# Side-chain swaps in a nanobody against a YdhR family protein

A tryptophan, set in a helix directly after a proline, was the most distinctive residue of the site on this target, a YdhR family protein from Bradyrhizobium. The binder was a nanobody, with three variable loops (CDR1 to CDR3) on a conserved framework. All structures and outcomes here were computed, and none was tested experimentally.

Target sequence: MITAVVRYKLPPQIDYAACREHFHKIAPDFREVTGLISKHFIWSENGWAGGVYQWERIEDAKAFYTGPWLEGIIQRYGMKPQIDFYEVFAVTDNTRGKIELFKETVASKWL

Starting nanobody: QVQLVESGGGLVQPGRSLRLSCAASGYIPSNGRRAWYRQAPGKQRELVASIFSDGSSDYADSVKGRFTISRDNGKNTVYLQMNSLKPEDTAVYYCNVSLSNYWGQGTQVTVSS

Numbering ran sequentially along each chain, without an antibody scheme. In the starting design, the first lead, CDR1 and CDR2 gathered around target Glu32, CDR3 reached target Ala63 and Phe64, and framework residues Tyr37 and Trp103 rested on target Pro68.

## Trial 1: R33K/F52K

The verdict on R33K/F52K was sharply reduced predicted binding. In CDR1, Arg33 had hydrogen-bonded through its backbone to target Glu32, while CDR2's Phe52 had lain against target Asp29, Arg31 and Glu32. The variant could not be placed reliably, suggesting that positive charge near these acids was not enough.

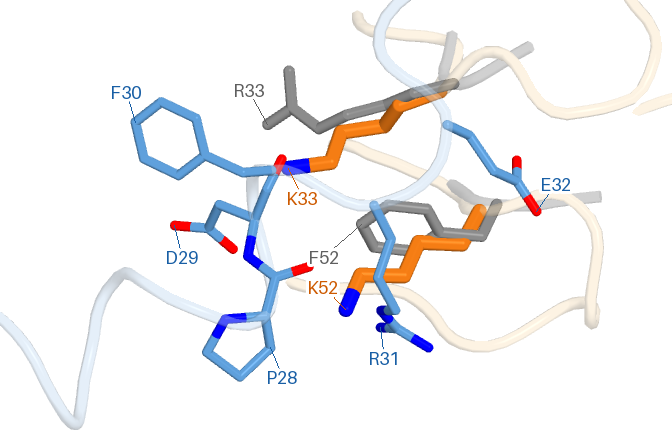
R33K/F52K overlaid on the earlier pose near target Asp29, Arg31 and Glu32, with old side chains gray, new ones orange and target residues blue. In every panel, a dashed line is a polar contact in that particular model; the discussion ignores those that don't recur across predictions.

## Trial 2: N31F/S98P

With N31F/S98P, modelled binding deteriorated greatly relative to the current lead. CDR1's Asn31 had only grazed target Glu32, but CDR3's Ser98 had hydrogen-bonded to that residue's backbone and to target Thr34. Proline lacks a hydroxyl and restricts the backbone, possibly explaining why no dependable pose emerged.

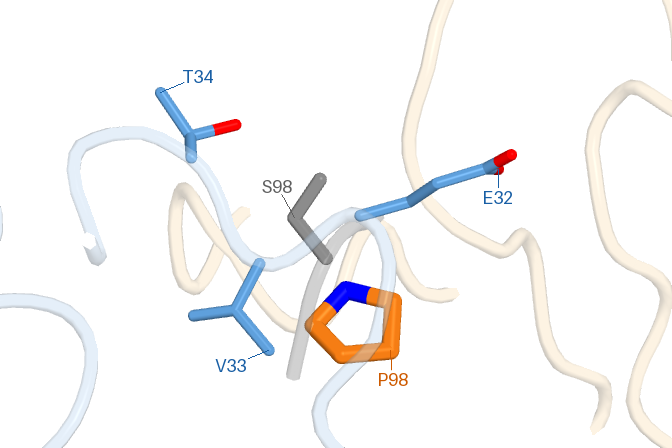
S98P overlaid on the earlier pose beside target Glu32, Val33 and Thr34.

## Trial 3: G32H/S100I

The G32H/S100I variant's predicted affinity decreased steeply. Gly32 in CDR1 had brushed target Glu32, and Ser100 in CDR3 had brushed target Ala63, Gly67 and Pro68. Such faint contacts did not explain the loss of a clear pose, although both swaps added bulk.

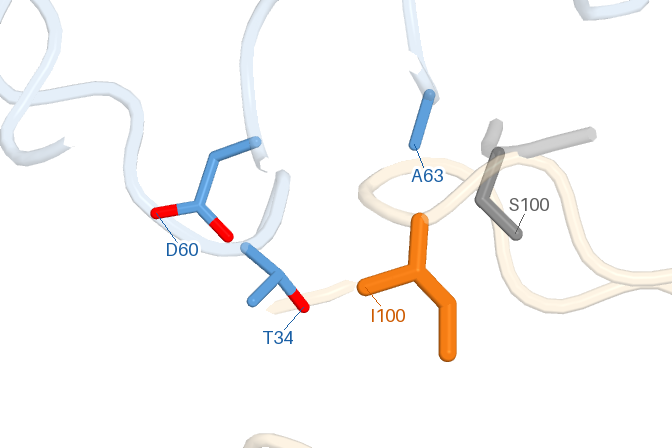
S100I overlaid on the earlier pose with target Thr34, Asp60 and Ala63.

## Trial 4: R33T/S53K

For R33T/S53K, the computed verdict was much weaker binding. Binder Arg33 and Ser53 had both hydrogen-bonded to target Glu32, and the variant's placement was uncertain. Lysine complements glutamate in charge, but its long chain may have been unable to reproduce serine's close bond.

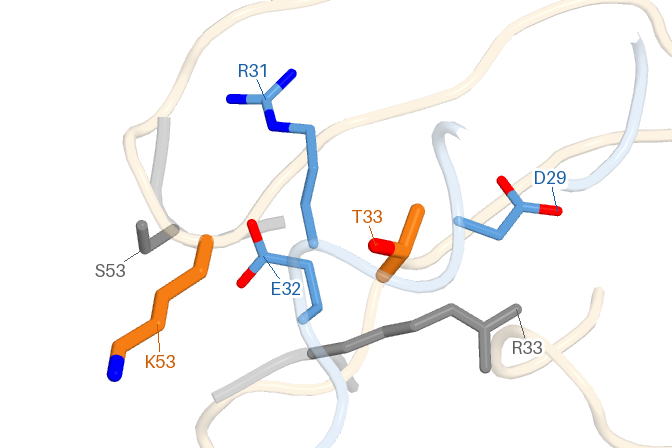
R33T/S53K with target Asp29, Arg31 and Glu32.

## Trial 5: F52H/L99F

With F52H/L99F, predicted binding improved greatly, and this variant became the current lead. In CDR2, His52 lay against target Lys25 and Asp29 and hydrogen-bonded to the latter, which phenylalanine's ring could not do. In CDR3, Leu99 had touched target Phe64 and Pro68, whereas Phe99 met the target's aromatic Phe30, Phe64 and Trp69.

The pose also shifted. Binder Ser53 traded its bonds to target Glu32 for bonds to Asp29, and binder Arg33 lost its backbone pairing with target Glu32 and settled against Asp29. Binder Pro29 now touched target Glu32, and binder Tyr37 bonded to the backbone of target Pro68. Both swaps made chemical sense, but neither could be credited alone.

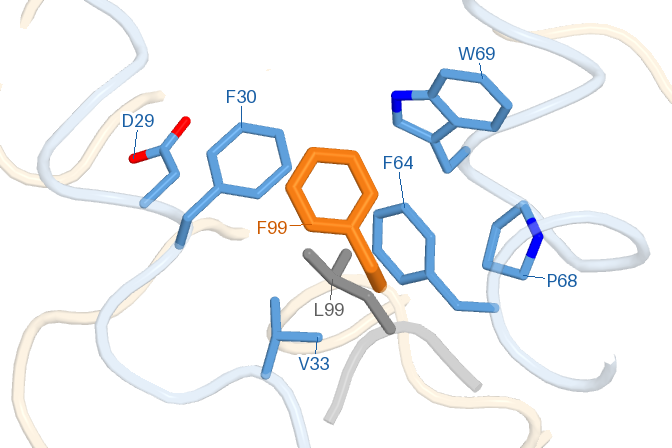
L99F with target Phe30, Phe64, Pro68 and Trp69.

## Trial 6: P29T/D58S

The P29T/D58S variant's expected affinity fell far below the current lead's. CDR1's Pro29 had rested on target Glu32, and CDR2's Asp58 had formed a salt bridge with target Lys25. No convincing pose remained, perhaps because the swaps removed both a loop constraint and a charge pair.

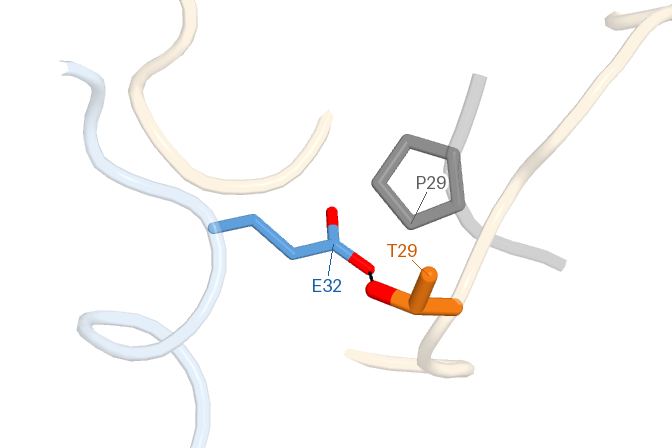
P29T beside target Glu32.

## Trial 7: F99V/N101F

The verdict on F99V/N101F was a large predicted loss of binding. Binder Phe99 had met the target's aromatic cluster, and CDR3's Asn101 had bonded to the backbone of target Ala63. Valine probably fell short of the rings, phenylalanine's side chain could not hydrogen-bond, and the docking became unreliable.

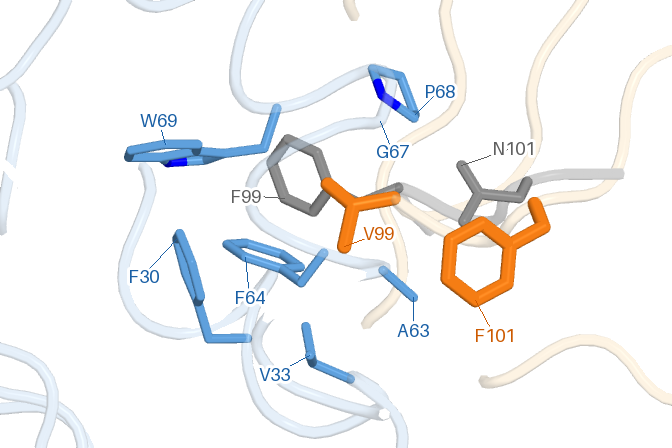
F99V/N101F overlaid on the earlier pose with target Phe30, Ala63, Phe64 and Trp69.

## Trial 8: S56Y/D58S

With S56Y/D58S, computed binding deteriorated severely. In CDR2, Ser56 had leaned on target Lys25 while Asp58 paired with its charge. Afterwards the nanobody shifted: its Tyr56 lay on target Pro28, and its Ser58 found no lasting partner. Binder Arg33 and His52 gained bonds to the target backbone, but binder Tyr37 lost its own. The new contacts apparently did not repay the losses.

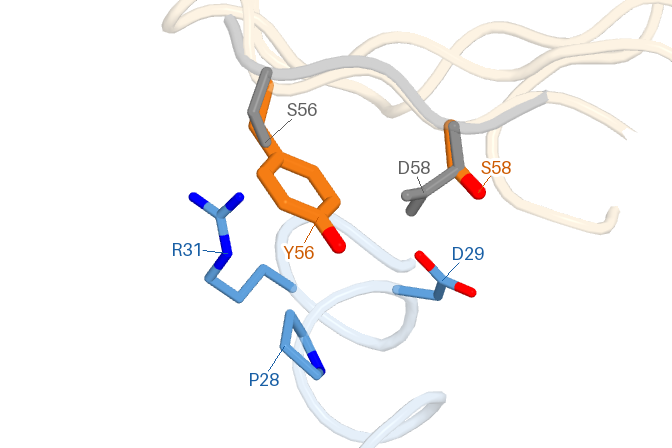
S56Y/D58S near target Pro28, Asp29 and Arg31, with the old binder overlaid on the new pose.

## Trial 9: N96L/F99L

The N96L/F99L variant's modelled affinity decreased greatly. CDR3's Asn96 had sat against target Pro68, and Phe99 against the target's aromatic cluster. Leucine kept position 99 hydrophobic but offered no flat ring, which may have contributed to the uncertain placement.

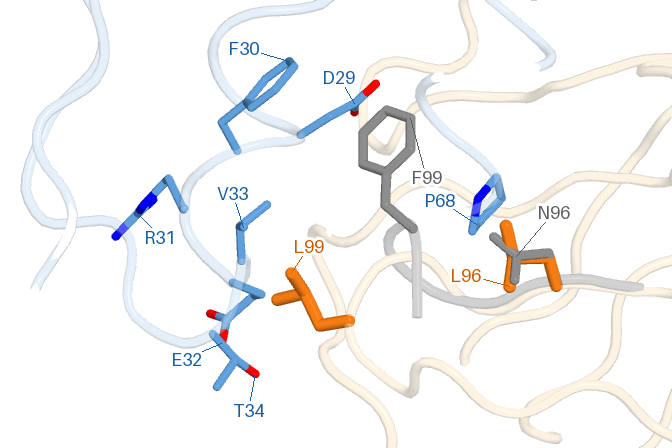
N96L/F99L overlaid on the earlier pose with target Phe30, Val33 and Pro68.

## Trial 10: D54S/S100D

For D54S/S100D, the predicted verdict was far poorer binding. CDR2's Asp54 had scarcely reached target Lys25, and binder Ser100 had only skimmed target Pro68. These contacts did not account for the unresolved pose, though moving a negative charge into CDR3 may have mattered.

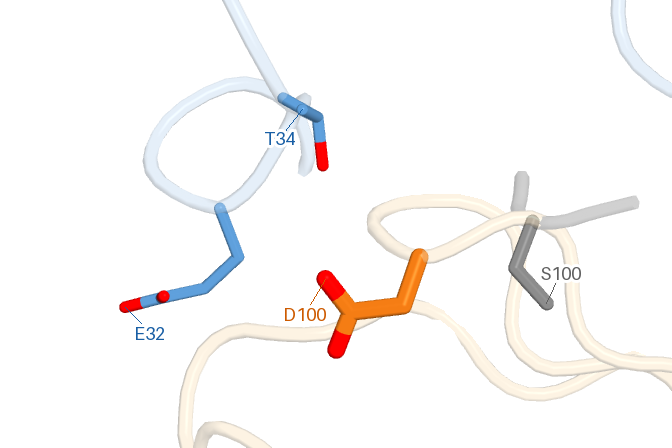
S100D overlaid on the earlier pose near target Glu32 and Thr34.

## Trial 11: D54I/F99I

Relative to the current lead, expected binding worsened sharply with D54I/F99I. The binder lost an acid near target Lys25 and the ring that had met target Phe30, Phe64 and Trp69. No trustworthy pose was found, and branched isoleucine plausibly fitted those rings less well.

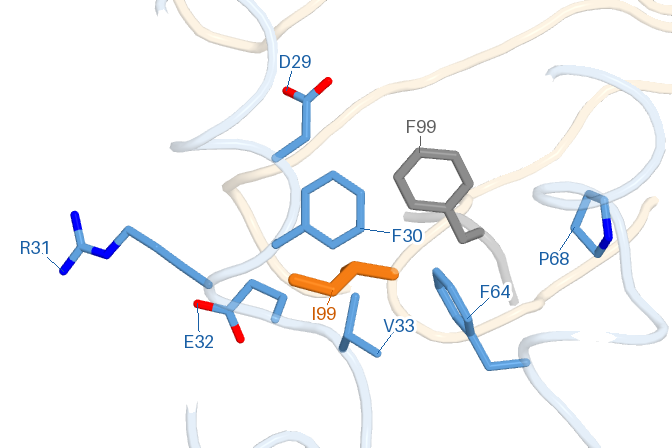
F99I overlaid on the earlier pose with target Phe30, Val33 and Phe64.

## Trial 12: S53N/D54E

The S53N/D54E variant's predicted affinity dropped heavily. Binder Ser53 had touched target Pro28 and bonded to target Asp29 through both backbone and side chain, while binder Asp54 was peripheral. Both swaps kept polarity but added length, so the ill-defined pose may have reflected tight spacing.

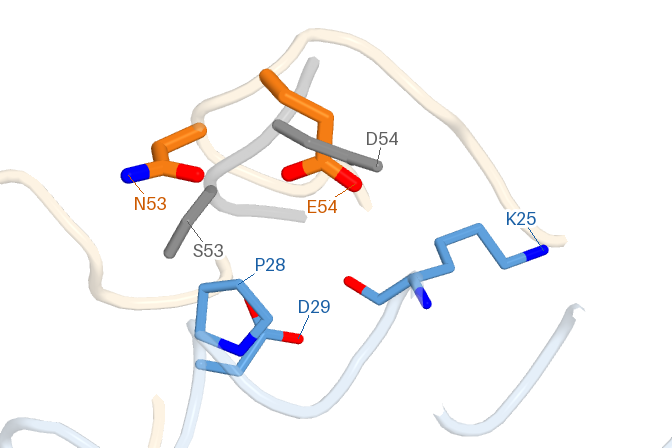
S53N/D54E overlaid on the earlier pose with target Lys25, Pro28 and Asp29.

## Trial 13: F99L/N101F

The verdict on F99L/N101F was greatly reduced modelled binding. CDR3 gave up its ring against the target's aromatic cluster and its amide bonded to target Ala63, leaving no secure pose. A ring two positions along seemed to be no substitute.

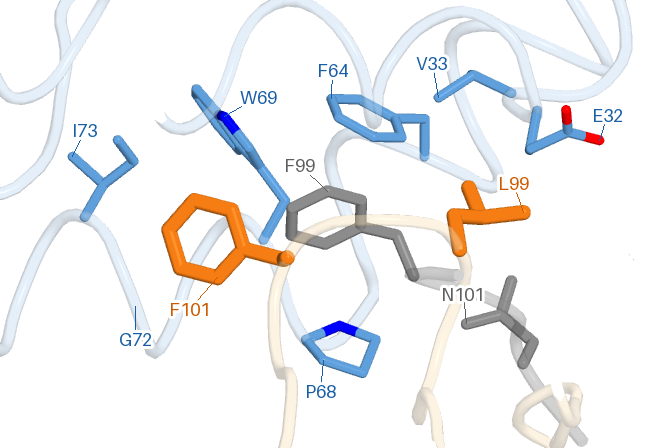
F99L/N101F with target Phe64, Pro68 and Trp69.

## Trial 14: S56Q/D58E

With S56Q/D58E, predicted binding deteriorated steeply. Binder Ser56 and Asp58 had both engaged target Lys25, and their longer replacements gave no reliable arrangement. Glutamate preserved the charge, suggesting that side-chain length mattered at one or both positions.

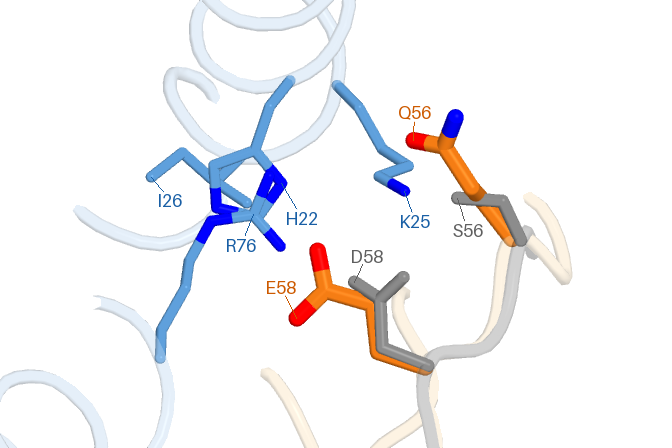
S56Q/D58E overlaid on the earlier pose with target His22, Lys25, Ile26 and Arg76.

## Trial 15: S100P/N101W

The S100P/N101W variant's computed affinity decreased greatly. Binder Ser100 had hardly touched target Pro68, but binder Asn101 had bonded to the backbone of target Ala63. Proline may have distorted CDR3, or tryptophan crowded it, leaving the pose in doubt.

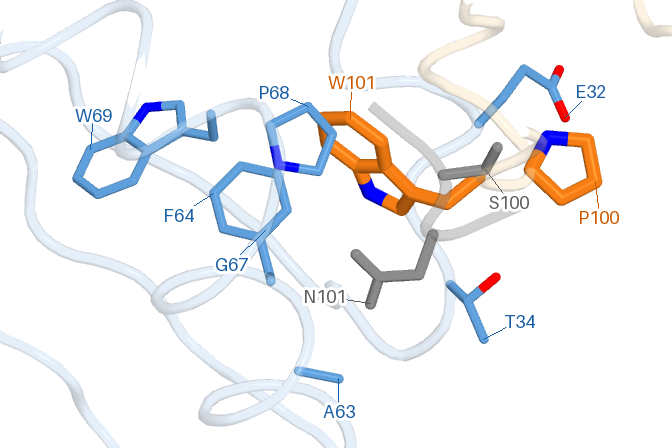
S100P/N101W overlaid on the earlier pose with target Ala63, Phe64 and Pro68.

## Trial 16: N96D/F99L

For N96D/F99L, the verdict was much lower predicted affinity. The swaps put a charge where binder Asn96 had met nonpolar target Pro68, and again removed the ring facing the target's aromatic cluster. Either could have cost the variant its defined pose.

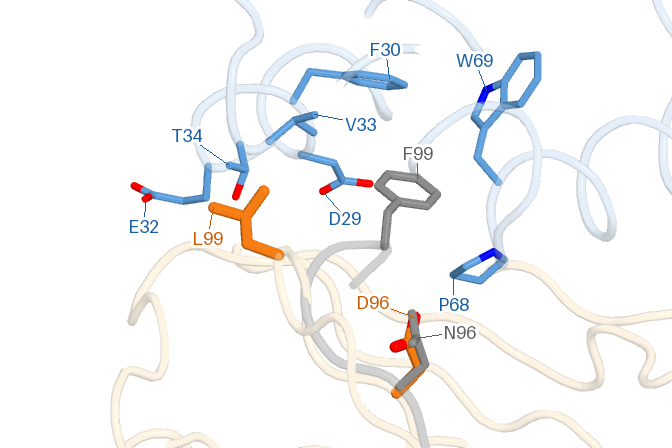
N96D/F99L overlaid on the earlier pose with target Phe30, Pro68 and Trp69.

## Trial 17: S53T/F99Y

With S53T/F99Y, modelled binding improved, and the variant, still carrying His52, became the current lead. Binder Thr53 kept serine's contact with target Pro28 and its bonds to target Asp29. Binder Tyr99 met target Phe30, Phe64 and Trp69, as phenylalanine had. The hydroxyl and the ring both survived in slightly larger side chains. A snugger fit was possible, but the unchanged contacts did not explain the gain or show which swap produced it.

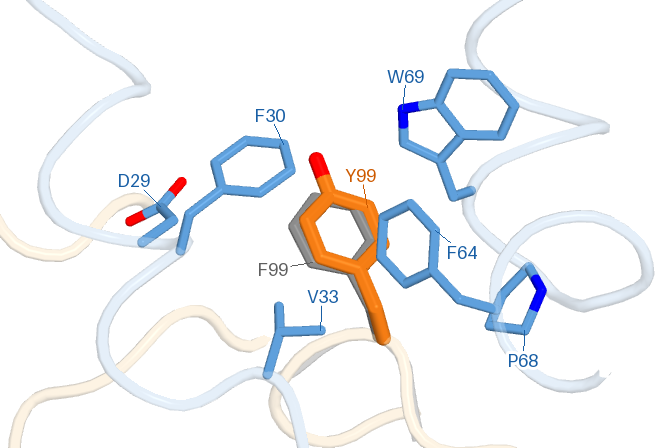
F99Y with target Phe30, Phe64 and Trp69.

## Trial 18: D58S/N96G

The D58S/N96G variant's expected affinity fell sharply. Binder Asp58 had formed the salt bridge to target Lys25, and binder Asn96 had rested on target Pro68. Serine lacks the charge and glycine any side chain, so both contacts were probably forfeited, and no firm pose emerged.

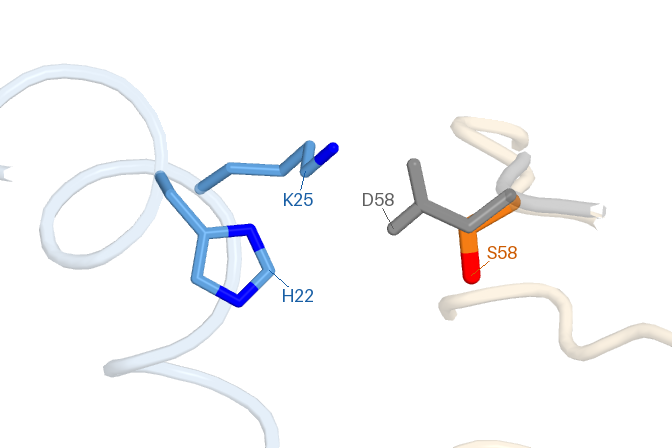
D58S overlaid on the earlier pose beside target His22 and Lys25.

## Trial 19: D54V/S98P

The verdict on D54V/S98P was far weaker predicted binding. Binder Asp54 had only grazed target Lys25, whereas binder Ser98 had hydrogen-bonded to target Glu32. As in trial 2, proline at 98 accompanied an uncertain pose, perhaps through the missing hydroxyl or an altered loop.

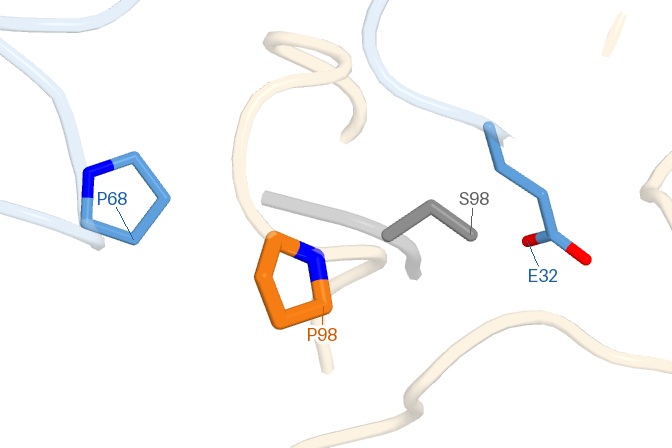
S98P overlaid on the earlier pose with target Glu32 and Pro68.

## The best design

The best design came from trial 17. It differed from the start by F52H/S53T/L99Y and was predicted to bind far better, with a confidently modelled interface.

Final sequence: QVQLVESGGGLVQPGRSLRLSCAASGYIPSNGRRAWYRQAPGKQRELVASIHTDGSSDYADSVKGRFTISRDNGKNTVYLQMNSLKPEDTAVYYCNVSYSNYWGQGTQVTVSS

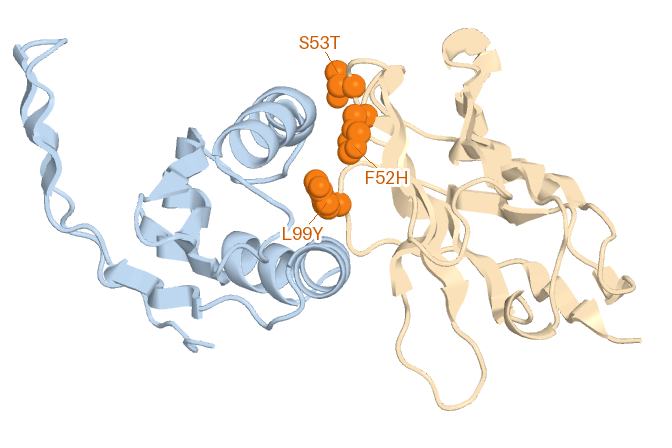
The final complex, with the target pale blue, the binder pale orange and the F52H/S53T/L99Y side chains as orange spheres.

## What this target wanted from a binder

The predictions favored tyrosine or phenylalanine at binder position 99, against target Phe30, Phe64 and Trp69. In CDR2 they favored histidine at 52 and a small hydroxyl side chain at 53, both bonding to target Asp29, with binder Ser56 and Asp58 engaging target Lys25. In CDR3, compact polar Ser98 and Asn101 bonded to target Glu32 and Ala63, respectively.

Binder Tyr37, Asn96 and Trp103 gathered on target Pro68. Framework Arg45 formed a salt bridge with target Glu71, and framework Leu47 met target Gly72 and Gln75, although no swap tested the framework.

The predictions disfavored variants with aliphatic residues at binder position 99, proline at 98, large aromatics at 101, lysine or asparagine at 53, or serine or glutamate at 58. Because every swap came paired with another, these preferences remained inferences. Together they pointed to an aromatic ring on the target's aromatic cluster, supported by short polar side chains.